Designing a minibinder against an archaeal Mrr domain

A protein surface that mixes oily and charged groups poses an awkward problem: a binder has to shield the nonpolar parts from water without leaving the polar parts short of partners. The site studied here was such a surface, formed by helices and adjoining loops of an archaeal restriction endonuclease type IV Mrr domain-containing protein. All structures and outcomes below came from computation, and none was measured in the laboratory.

Target sequence: MDVLKFHNPNEFPYEAFVERRVSEHFQNAGYEVSTEIAFLDLHFKSAGKGGEWRIECKGETSSIGVDFNTGIGQILKRMDDENSNYALALPETQKFRRQTKQIPPAVRKKLKLYWIWVNEKGDIKIENP

Starting binder, 63 residues: NFLRIPPDLTLREAVQEMVRQIREHFAKLREKVGPEAAAFLDRLEDLSIAEDFREIAPKYANN

Co-folded model of the target and the binder:
Amino acid sequence: MDVLKFHNPNEFPYEAFVERRVSEHFQNAGYEVSTEIAFLDLHFKSAGKGGEWRIECKGETSSIGVDFNTGIGQILKRMDDENSNYALALPETQKFRRQTKQIPPAVRKKLKLYWIWVNEKGDIKIENP
Amino acid sequence: NFLRIPPDLTLREAVQEMVRQIREHFAKLREKVGPEAAAFLDRLEDLSIAEDFREIAPKYANN
């Protein structure tokens, strides 16, 4: 009898792990969760200082390229407020680091598009545009 | 290619117009194919946005 092998979706590098750690980071930093934008993974607001964050989270799947591209599409659809910070939150893997090279730094800067890296330990690094 | 984006827009404006045109295109597709394909078309729309963004963004990077 074969032992069934499961990926634990709550562990690194899966999306649930990424989303949980990013949510914990922003809430520990004093941001409030907002639900006013439907189907956005994470929406955080801080009155008058940290600003507003609109974040899509991605994790590893069978097709990293497709997942990265859908994440880009999802965040671009929400880029309707010049005062918001926009981010794609990703597990810190070589595969995802390669995918981010599709977006030139100058483009990221003009769009205020951040990468939020979540490593295996759950540490957060925010890569400014 | 159905995108018609004015060349003198800022990058943010060009992205917003690109998204608007793609959403309009996919709204027509949803009307034609019906609601059973909605999740599939939502995924294709996101991928279309990402692909076209990569094509157009360099053209507007210095605007």

The binder met the target mainly with two helices. The first placed Leu11 and Arg12 near the target's Leu111, while the second ran past the target's Thr70, Leu76 and Val107. Each candidate carried one or more swaps in the binder and was compared with the working design, meaning the best one up to that point.

1. Arginine 12 to phenylalanine, arginine 43 to lysine and leucine 47 to methionine together made predicted binding stronger. In the first helix, Arg12 had lain against the target's Glu82 and Leu111 and hydrogen-bonded to the Leu111 backbone. Phe12 gave up that bond but spread along the target loop from Met79 to Glu82, still touching Leu111. In the second helix, Lys43 only grazed the target's Thr70, and Met47 lost touch with its Asn69. Elsewhere, the binder's Val15 reached the target's Leu111, while Gln16 lost a hydrogen bond to the target's Met79 backbone. The ring's broad coverage was a plausible source of the gain, but no swap was isolated. All three entered the working design.

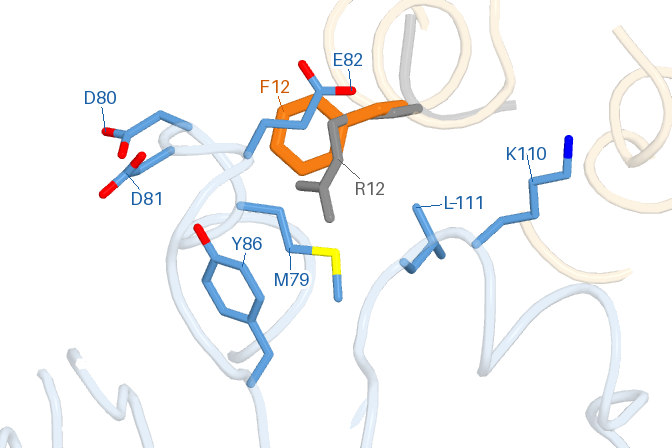
Arginine 12 to phenylalanine beside the target's Met79 to Glu82, Tyr86 and Leu111, with the old side chain gray, the new one orange and target residues blue. Throughout, dashed lines are the polar contacts of just the one model drawn; the text goes by what most predictions agree on, which may be fewer bonds.

2. With phenylalanine 53 to leucine, the modelled interaction became much weaker. Phe53, in the second helix, had rested in a nonpolar patch made by the target's Leu76, Ile103, Val107 and Leu111. The variant could not be placed reliably on the target, so its contacts were unknown. Leucine is also hydrophobic, which suggested that the patch needed the ring's size and flat shape as well. Phe53 stayed.

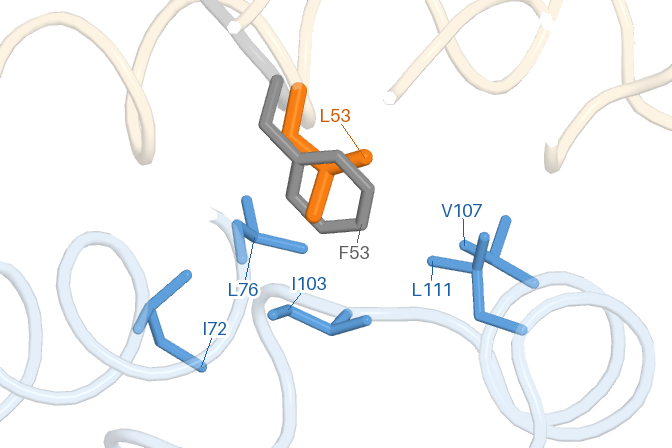
Phenylalanine 53 to leucine among the target's Ile72, Leu76, Ile103, Val107 and Leu111.

3. Methionine 47 to leucine, restoring the original residue, was computed to be highly favorable. Met47 had touched the target's Val66 and Thr70, whereas Leu47 sat against Asn69 and Thr70. The neighboring binder residue, Asp46, gained a hydrogen bond to the target's Gln74. The shorter, branched side chain may have seated the second helix better. This also implied that the first candidate had improved in spite of its methionine. Leu47 joined Phe12 and Lys43 in the working design.

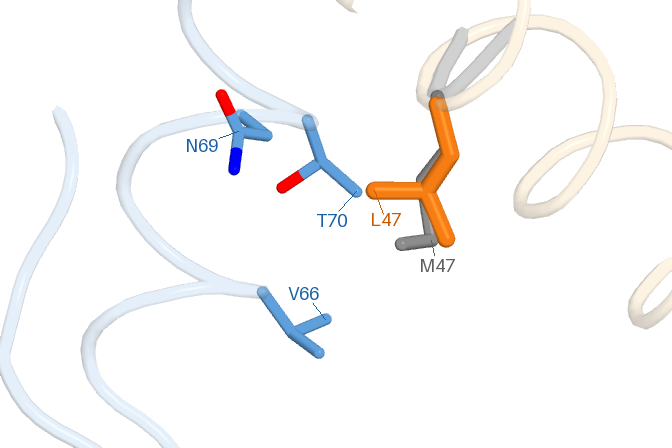
Methionine 47 to leucine next to the target's Val66, Asn69 and Thr70.

4. Predicted binding was far weaker after leucine 11 to proline. Leu11, in the first helix, had nestled against the target's Val107, Lys110 and Leu111, and without it no dependable complex emerged. Proline lacks leucine's reach and restricts the backbone, so lost packing, a disturbed helix or both could have been responsible. The swap was dropped.

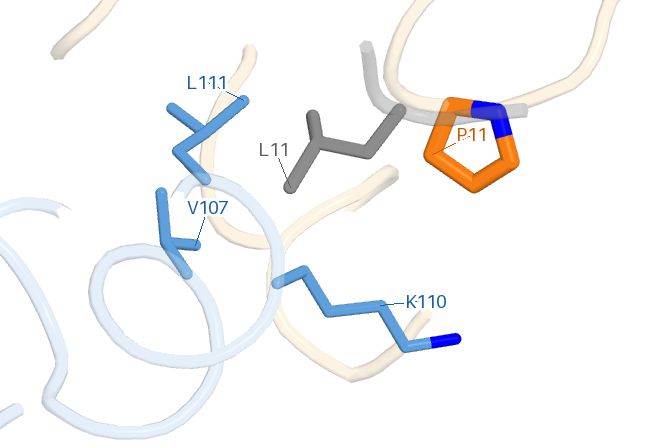
Leucine 11 to proline, overlaid on the earlier design's pose, near the target's Val107, Lys110 and Leu111.

5. Glutamine 16 to alanine, alanine 57 to leucine and alanine 61 to glycine were, as a set, computed to be very unfavorable. Position 16 made only glancing contact before and after. Leu57 touched the target's Val107, as the smaller alanine had, and Gly61 lost the backbone hydrogen bond that Ala61 had made to the target's Lys110. The binder's Val15, Asp46 and Arg54 also lost contacts. Crowding at 57 or a looser helix end at 61 might have shifted the binder, but the causes could not be separated. None of the swaps was kept.

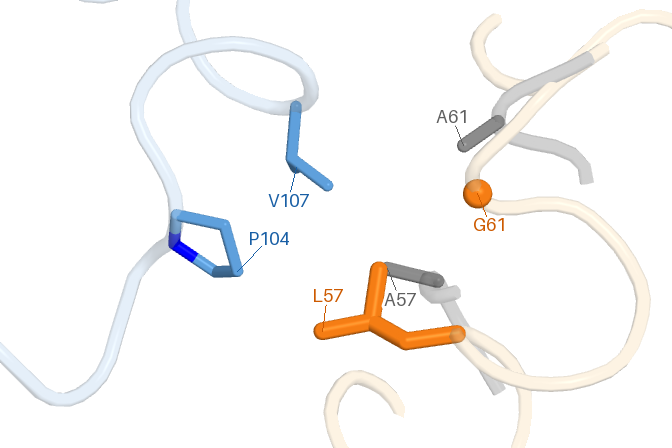
Alanine 57 to leucine and alanine 61 to glycine, with the target's Pro104 and Val107.

6. The candidate carrying leucine 11 to methionine, arginine 54 to asparagine and alanine 61 to glutamine had weaker predicted binding. Met11 kept leucine's partners, and Gln61 kept the backbone bond to the target's Lys110. In the second helix, Arg54 had hydrogen-bonded to the target's Asn69 and Gln102 and had lain along Gln102, whereas the shorter Asn54 retained only the bond to Gln102. The binder's Asp46 also lost its bond to the target's Gln74. Thinner coverage at 54 was a reasonable but unproven explanation, and the working design stood.

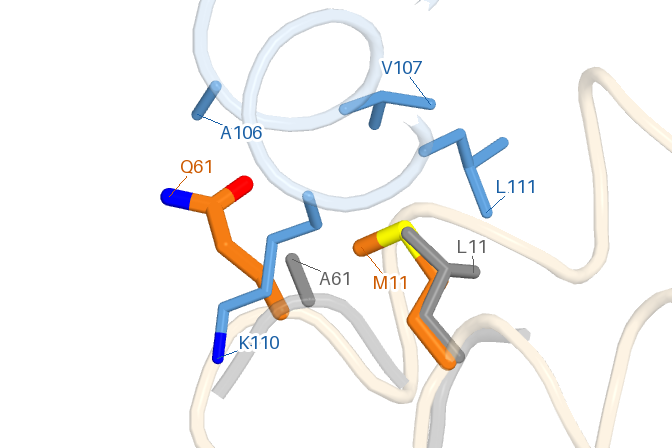
Leucine 11 to methionine and alanine 61 to glutamine near the target's Ala106, Val107, Lys110 and Leu111.

7. Arginine 4 to asparagine, phenylalanine 12 to arginine and asparagine 63 to glutamine left the modelled interaction much weaker. Position 4, in a binder loop, had no lasting contact either way. Arg12 recovered its hydrogen bond to the target's Leu111 backbone, and the binder's Gln16 its bond to the target's Met79, but the ring's coverage of Met79 to Asp81 disappeared. So did the hydrogen bonds from the binder's residue 63 to the target's Lys110 and from Asp46 to the target's Gln74. The result fitted a preference for phenylalanine at 12 without proving it, and the candidate was discarded.

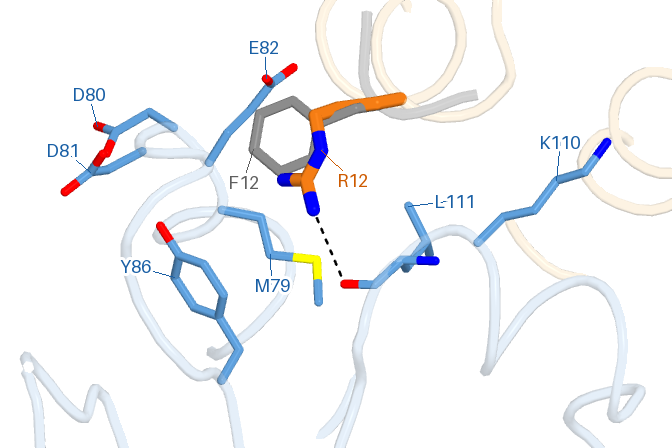
Phenylalanine 12 to arginine beside the target's Met79 to Glu82, Tyr86 and Leu111.

8. When arginine 23 to valine, aspartate 46 to glutamate and phenylalanine 53 to valine were combined, predicted binding became far weaker. No trustworthy arrangement was found. Arg23 had leaned on the target's Lys77, and Asp46 had formed a salt bridge with that lysine besides its bond to Gln74. Glutamate preserved the charge but lengthened the side chain. Given the earlier result with leucine, the still smaller valine at 53 was the likeliest culprit, though the other swaps could have contributed. All were set aside.

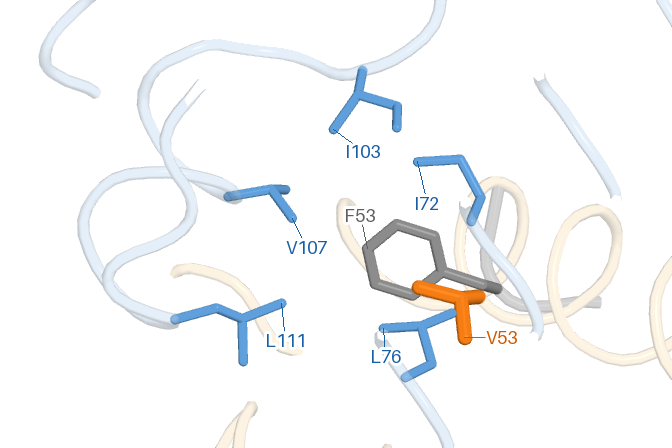
Phenylalanine 53 to valine, overlaid on the earlier design's pose, among the target's Ile72, Leu76, Ile103, Val107 and Leu111.

9. Leucine 11 to tyrosine was computed to be strongly unfavorable. The model no longer settled on a convincing complex. Tyrosine is larger and more rigid than leucine and ends in a hydroxyl, so it probably fitted poorly against the target's Val107, Lys110 and Leu111. Leu11 was retained.

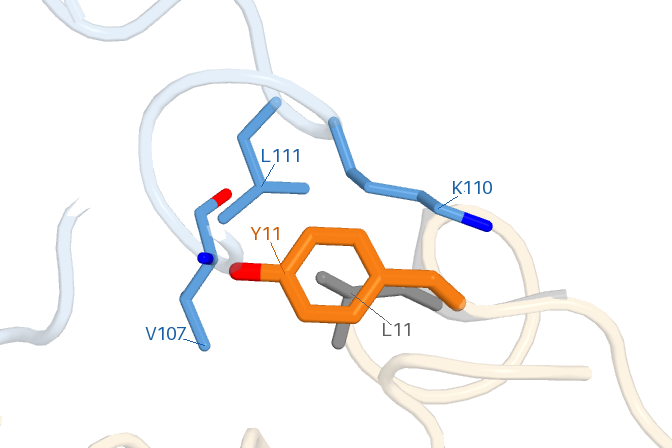
Leucine 11 to tyrosine, overlaid on the earlier design's pose, near the target's Val107, Lys110 and Leu111.

10. Leucine 11 to isoleucine, phenylalanine 12 to glutamine and asparagine 63 to arginine greatly weakened the modelled interaction. All three original residues had touched the target around Lys110 and Leu111, and the variant's position was too uncertain to read new contacts. Isoleucine branches closer to the backbone than leucine, glutamine replaced a ring with a polar chain, and arginine brought positive charge near the target's Lys110. Any of these could have mattered, and none was adopted.

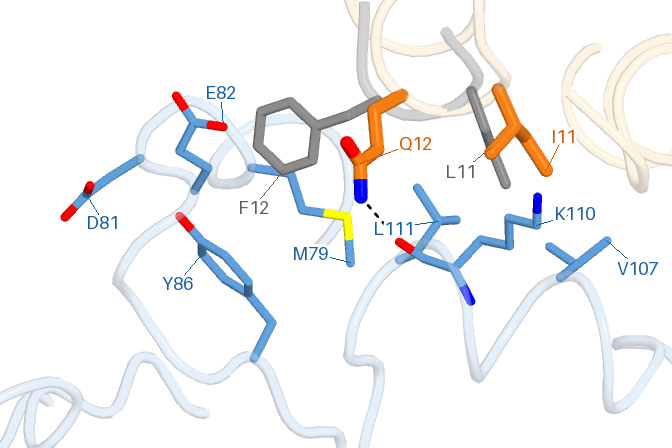
Phenylalanine 12 to glutamine and leucine 11 to isoleucine, with the target's Met79, Asp81, Glu82, Val107 and Leu111.

11. Leucine 11 to proline, arginine 23 to lysine and alanine 61 to leucine gave much weaker predicted binding. Again the binder found no reliable placement. Proline at 11 had done the same alone, so little could be learned about position 23, beside the target's Lys77, or position 61, beside its Lys110. The working design was unchanged.

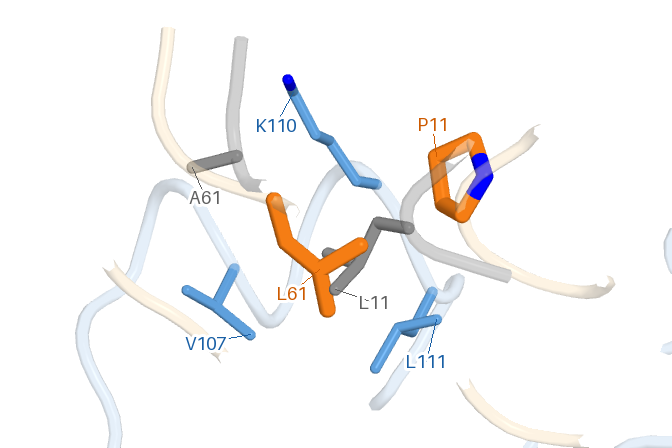
Leucine 11 to proline and alanine 61 to leucine near the target's Val107, Lys110 and Leu111.

12. With arginine 54 to phenylalanine, the modelled interaction became much stronger. Arginine's hydrogen bonds to the target's Asn69 and Gln102 gave way to a ring that lay against both residues and also reached Phe68, Ile72 and Ile103. The binder's Lys43 settled onto the target's Thr70 and Leu47 onto its Val66, although Ala61 lost its bond to the target's Lys110. Exposed hydrogen bonds compete with water and often contribute little, so burying the nonpolar surface beside them was probably worth more. Phe54 became part of the working design.

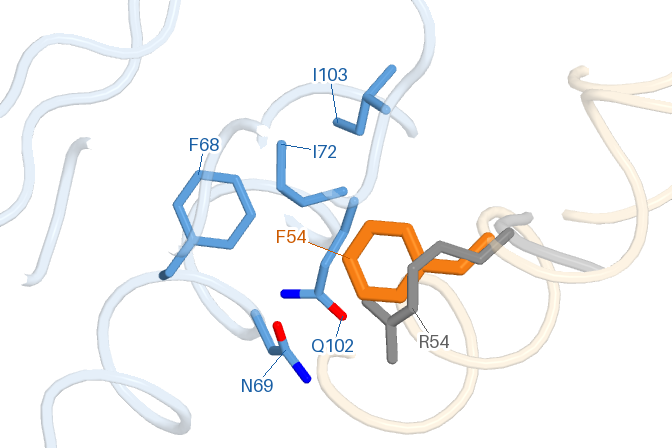
Arginine 54 to phenylalanine among the target's Phe68, Asn69, Ile72, Gln102 and Ile103.

13. Arginine 23 to leucine left predicted binding about the same. Arg23, in the first helix, had rested on the target's Lys77, which Leu23 merely brushed. The binder's Glu45 gained a salt bridge to that lysine and Ala61 regained its bond to the target's Lys110, while Lys43 slipped off the target's Thr70. These changes may have cancelled, or each may have mattered little. Arg23 stayed.

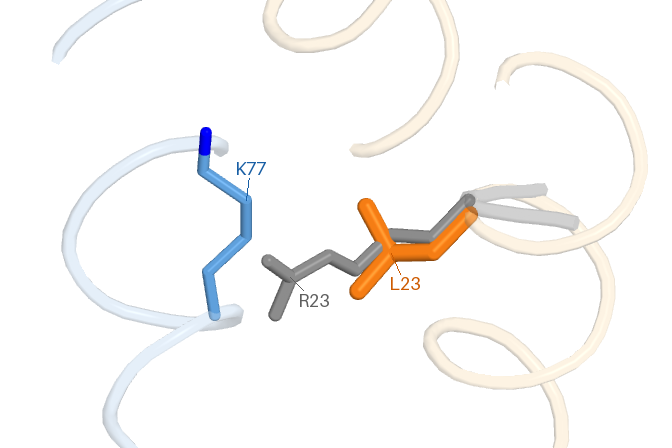
Arginine 23 to leucine beside the target's Lys77.

14. Glutamate 51 to arginine made no appreciable difference to the modelled interaction. Glu51, in the second helix, had only skimmed the target's Asn69, and Arg51 had no persistent partner. Tolerance of a charge reversal suggested that this position faced mostly solvent. The swap was not carried forward.

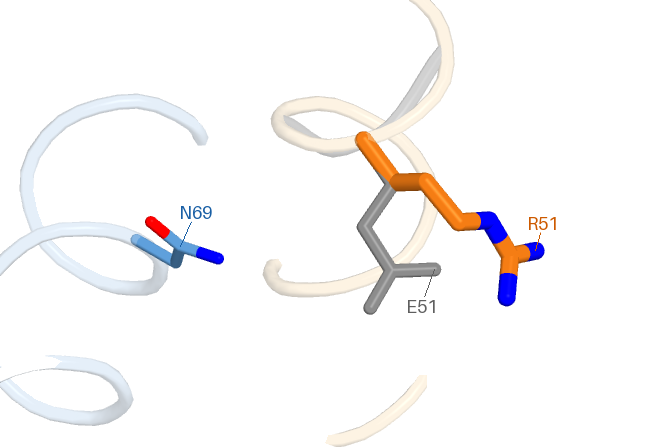
Glutamate 51 to arginine near the target's Asn69.

15. For leucine 11 to serine, predicted binding was far weaker. No credible complex was obtained. Small, polar serine presumably could not cover the target's Val107 and Leu111 as leucine had. Together with proline and tyrosine, it pointed to a position demanding both nonpolar character and the proper shape. Leucine remained.

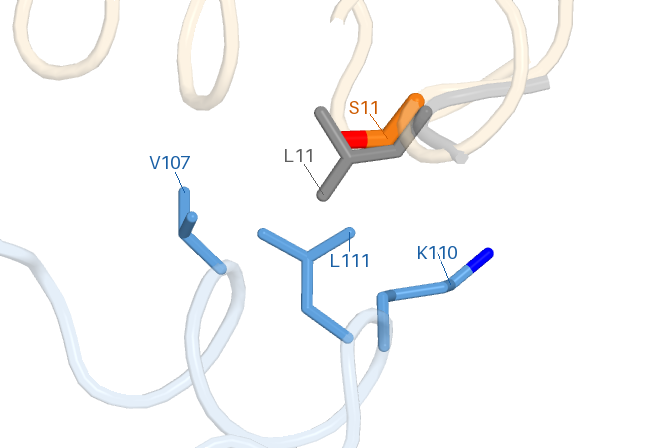
Leucine 11 to serine, overlaid on the earlier design's pose, near the target's Val107, Lys110 and Leu111.

16. Phenylalanine 12 to alanine, isoleucine 49 to phenylalanine and phenylalanine 54 to tryptophan were jointly computed to be very unfavorable. The binder's placement became uncertain. Alanine removed the ring that had covered the target's loop, while the other swaps added bulk to the second helix. Ile49 had lain against the target's Gly73, Leu76 and Lys77, where a ring may have lacked room, and tryptophan may have overfilled the space at 54. No swap could be blamed individually, and all were rejected.

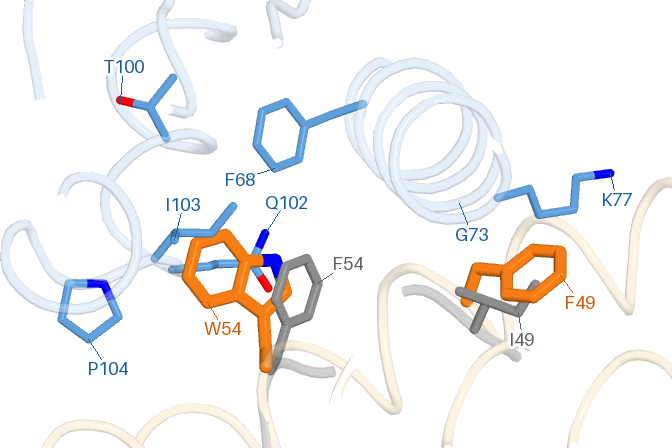
Phenylalanine 54 to tryptophan and isoleucine 49 to phenylalanine, overlaid on the earlier design's pose, with the target's Phe68, Gly73, Lys77, Gln102 and Ile103.

17. Glutamine 16 to aspartate, phenylalanine 53 to tryptophan and alanine 57 to leucine made the modelled interaction far weaker. This variant also lacked a well-defined position on the target. Aspartate put negative charge near the target's Asp80, and the larger residues at 53 and 57 lay a helical turn apart, both facing the region of the target's Val107. Repulsion and crowding were each plausible, but neither was tested alone. The working design was kept.

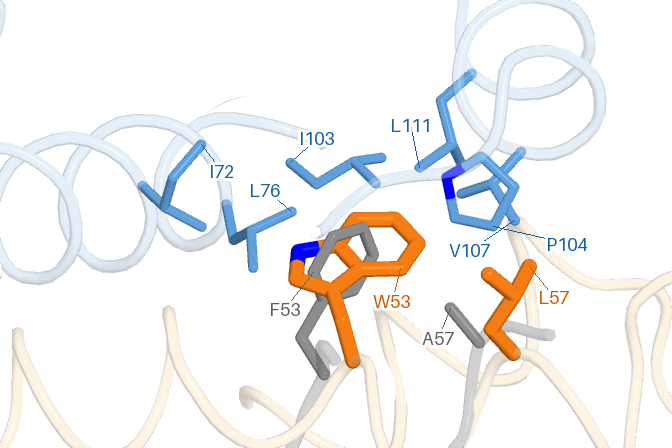
Phenylalanine 53 to tryptophan and alanine 57 to leucine, overlaid on the earlier design's pose, with the target's Ile72, Leu76, Ile103, Val107 and Leu111.

The best design overall was candidate 12, which differed from the start by Phe12, Lys43 and Phe54. Its predicted binding was much stronger than the starting binder's, and its interface was modelled with confidence.

Final sequence: NFLRIPPDLTLFEAVQEMVRQIREHFAKLREKVGPEAAAFLDKLEDLSIAEDFFEIAPKYANN

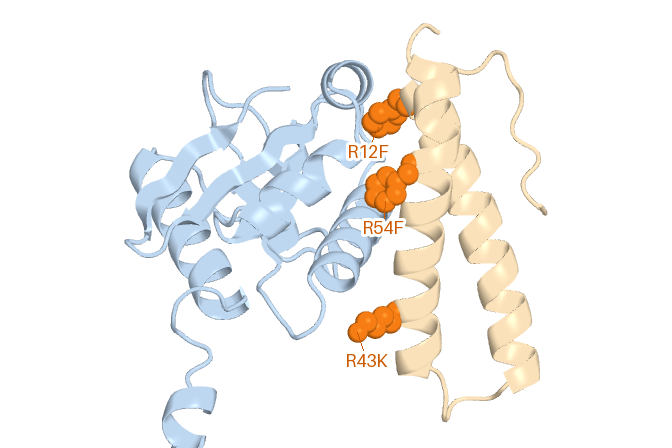
The whole final complex, with the target pale blue, the binder pale orange and the side chains that differ from the start as orange spheres.

For this target, the predictions favored closely fitted nonpolar side chains. Single swaps gave the firmest evidence: leucine at binder position 11 against the target's Val107, Lys110 and Leu111; leucine at 47 beside its Val66, Asn69 and Thr70; phenylalanine at 53 on the patch around its Leu76 and Ile103; and phenylalanine at 54 reaching its Phe68 and Ile72. Phenylalanine at 12, covering the target's Met79 to Glu82 loop, was supported only by grouped swaps, as were Ile49, a small Ala57, and Asp46 paired with the target's Gln74 and Lys77. Lys43 was never shown to help by itself, and positions 23 and 51 each tolerated a very different residue.

The predictions argued against proline, serine or tyrosine at 11, methionine at 47, a smaller aliphatic residue at 53, and keeping arginine at 54 for its hydrogen bonds. Less certainly, they discouraged extra bulk at 49, 53, 54 and 57. What they favored was covering the target's nonpolar surface with side chains of matching size and shape.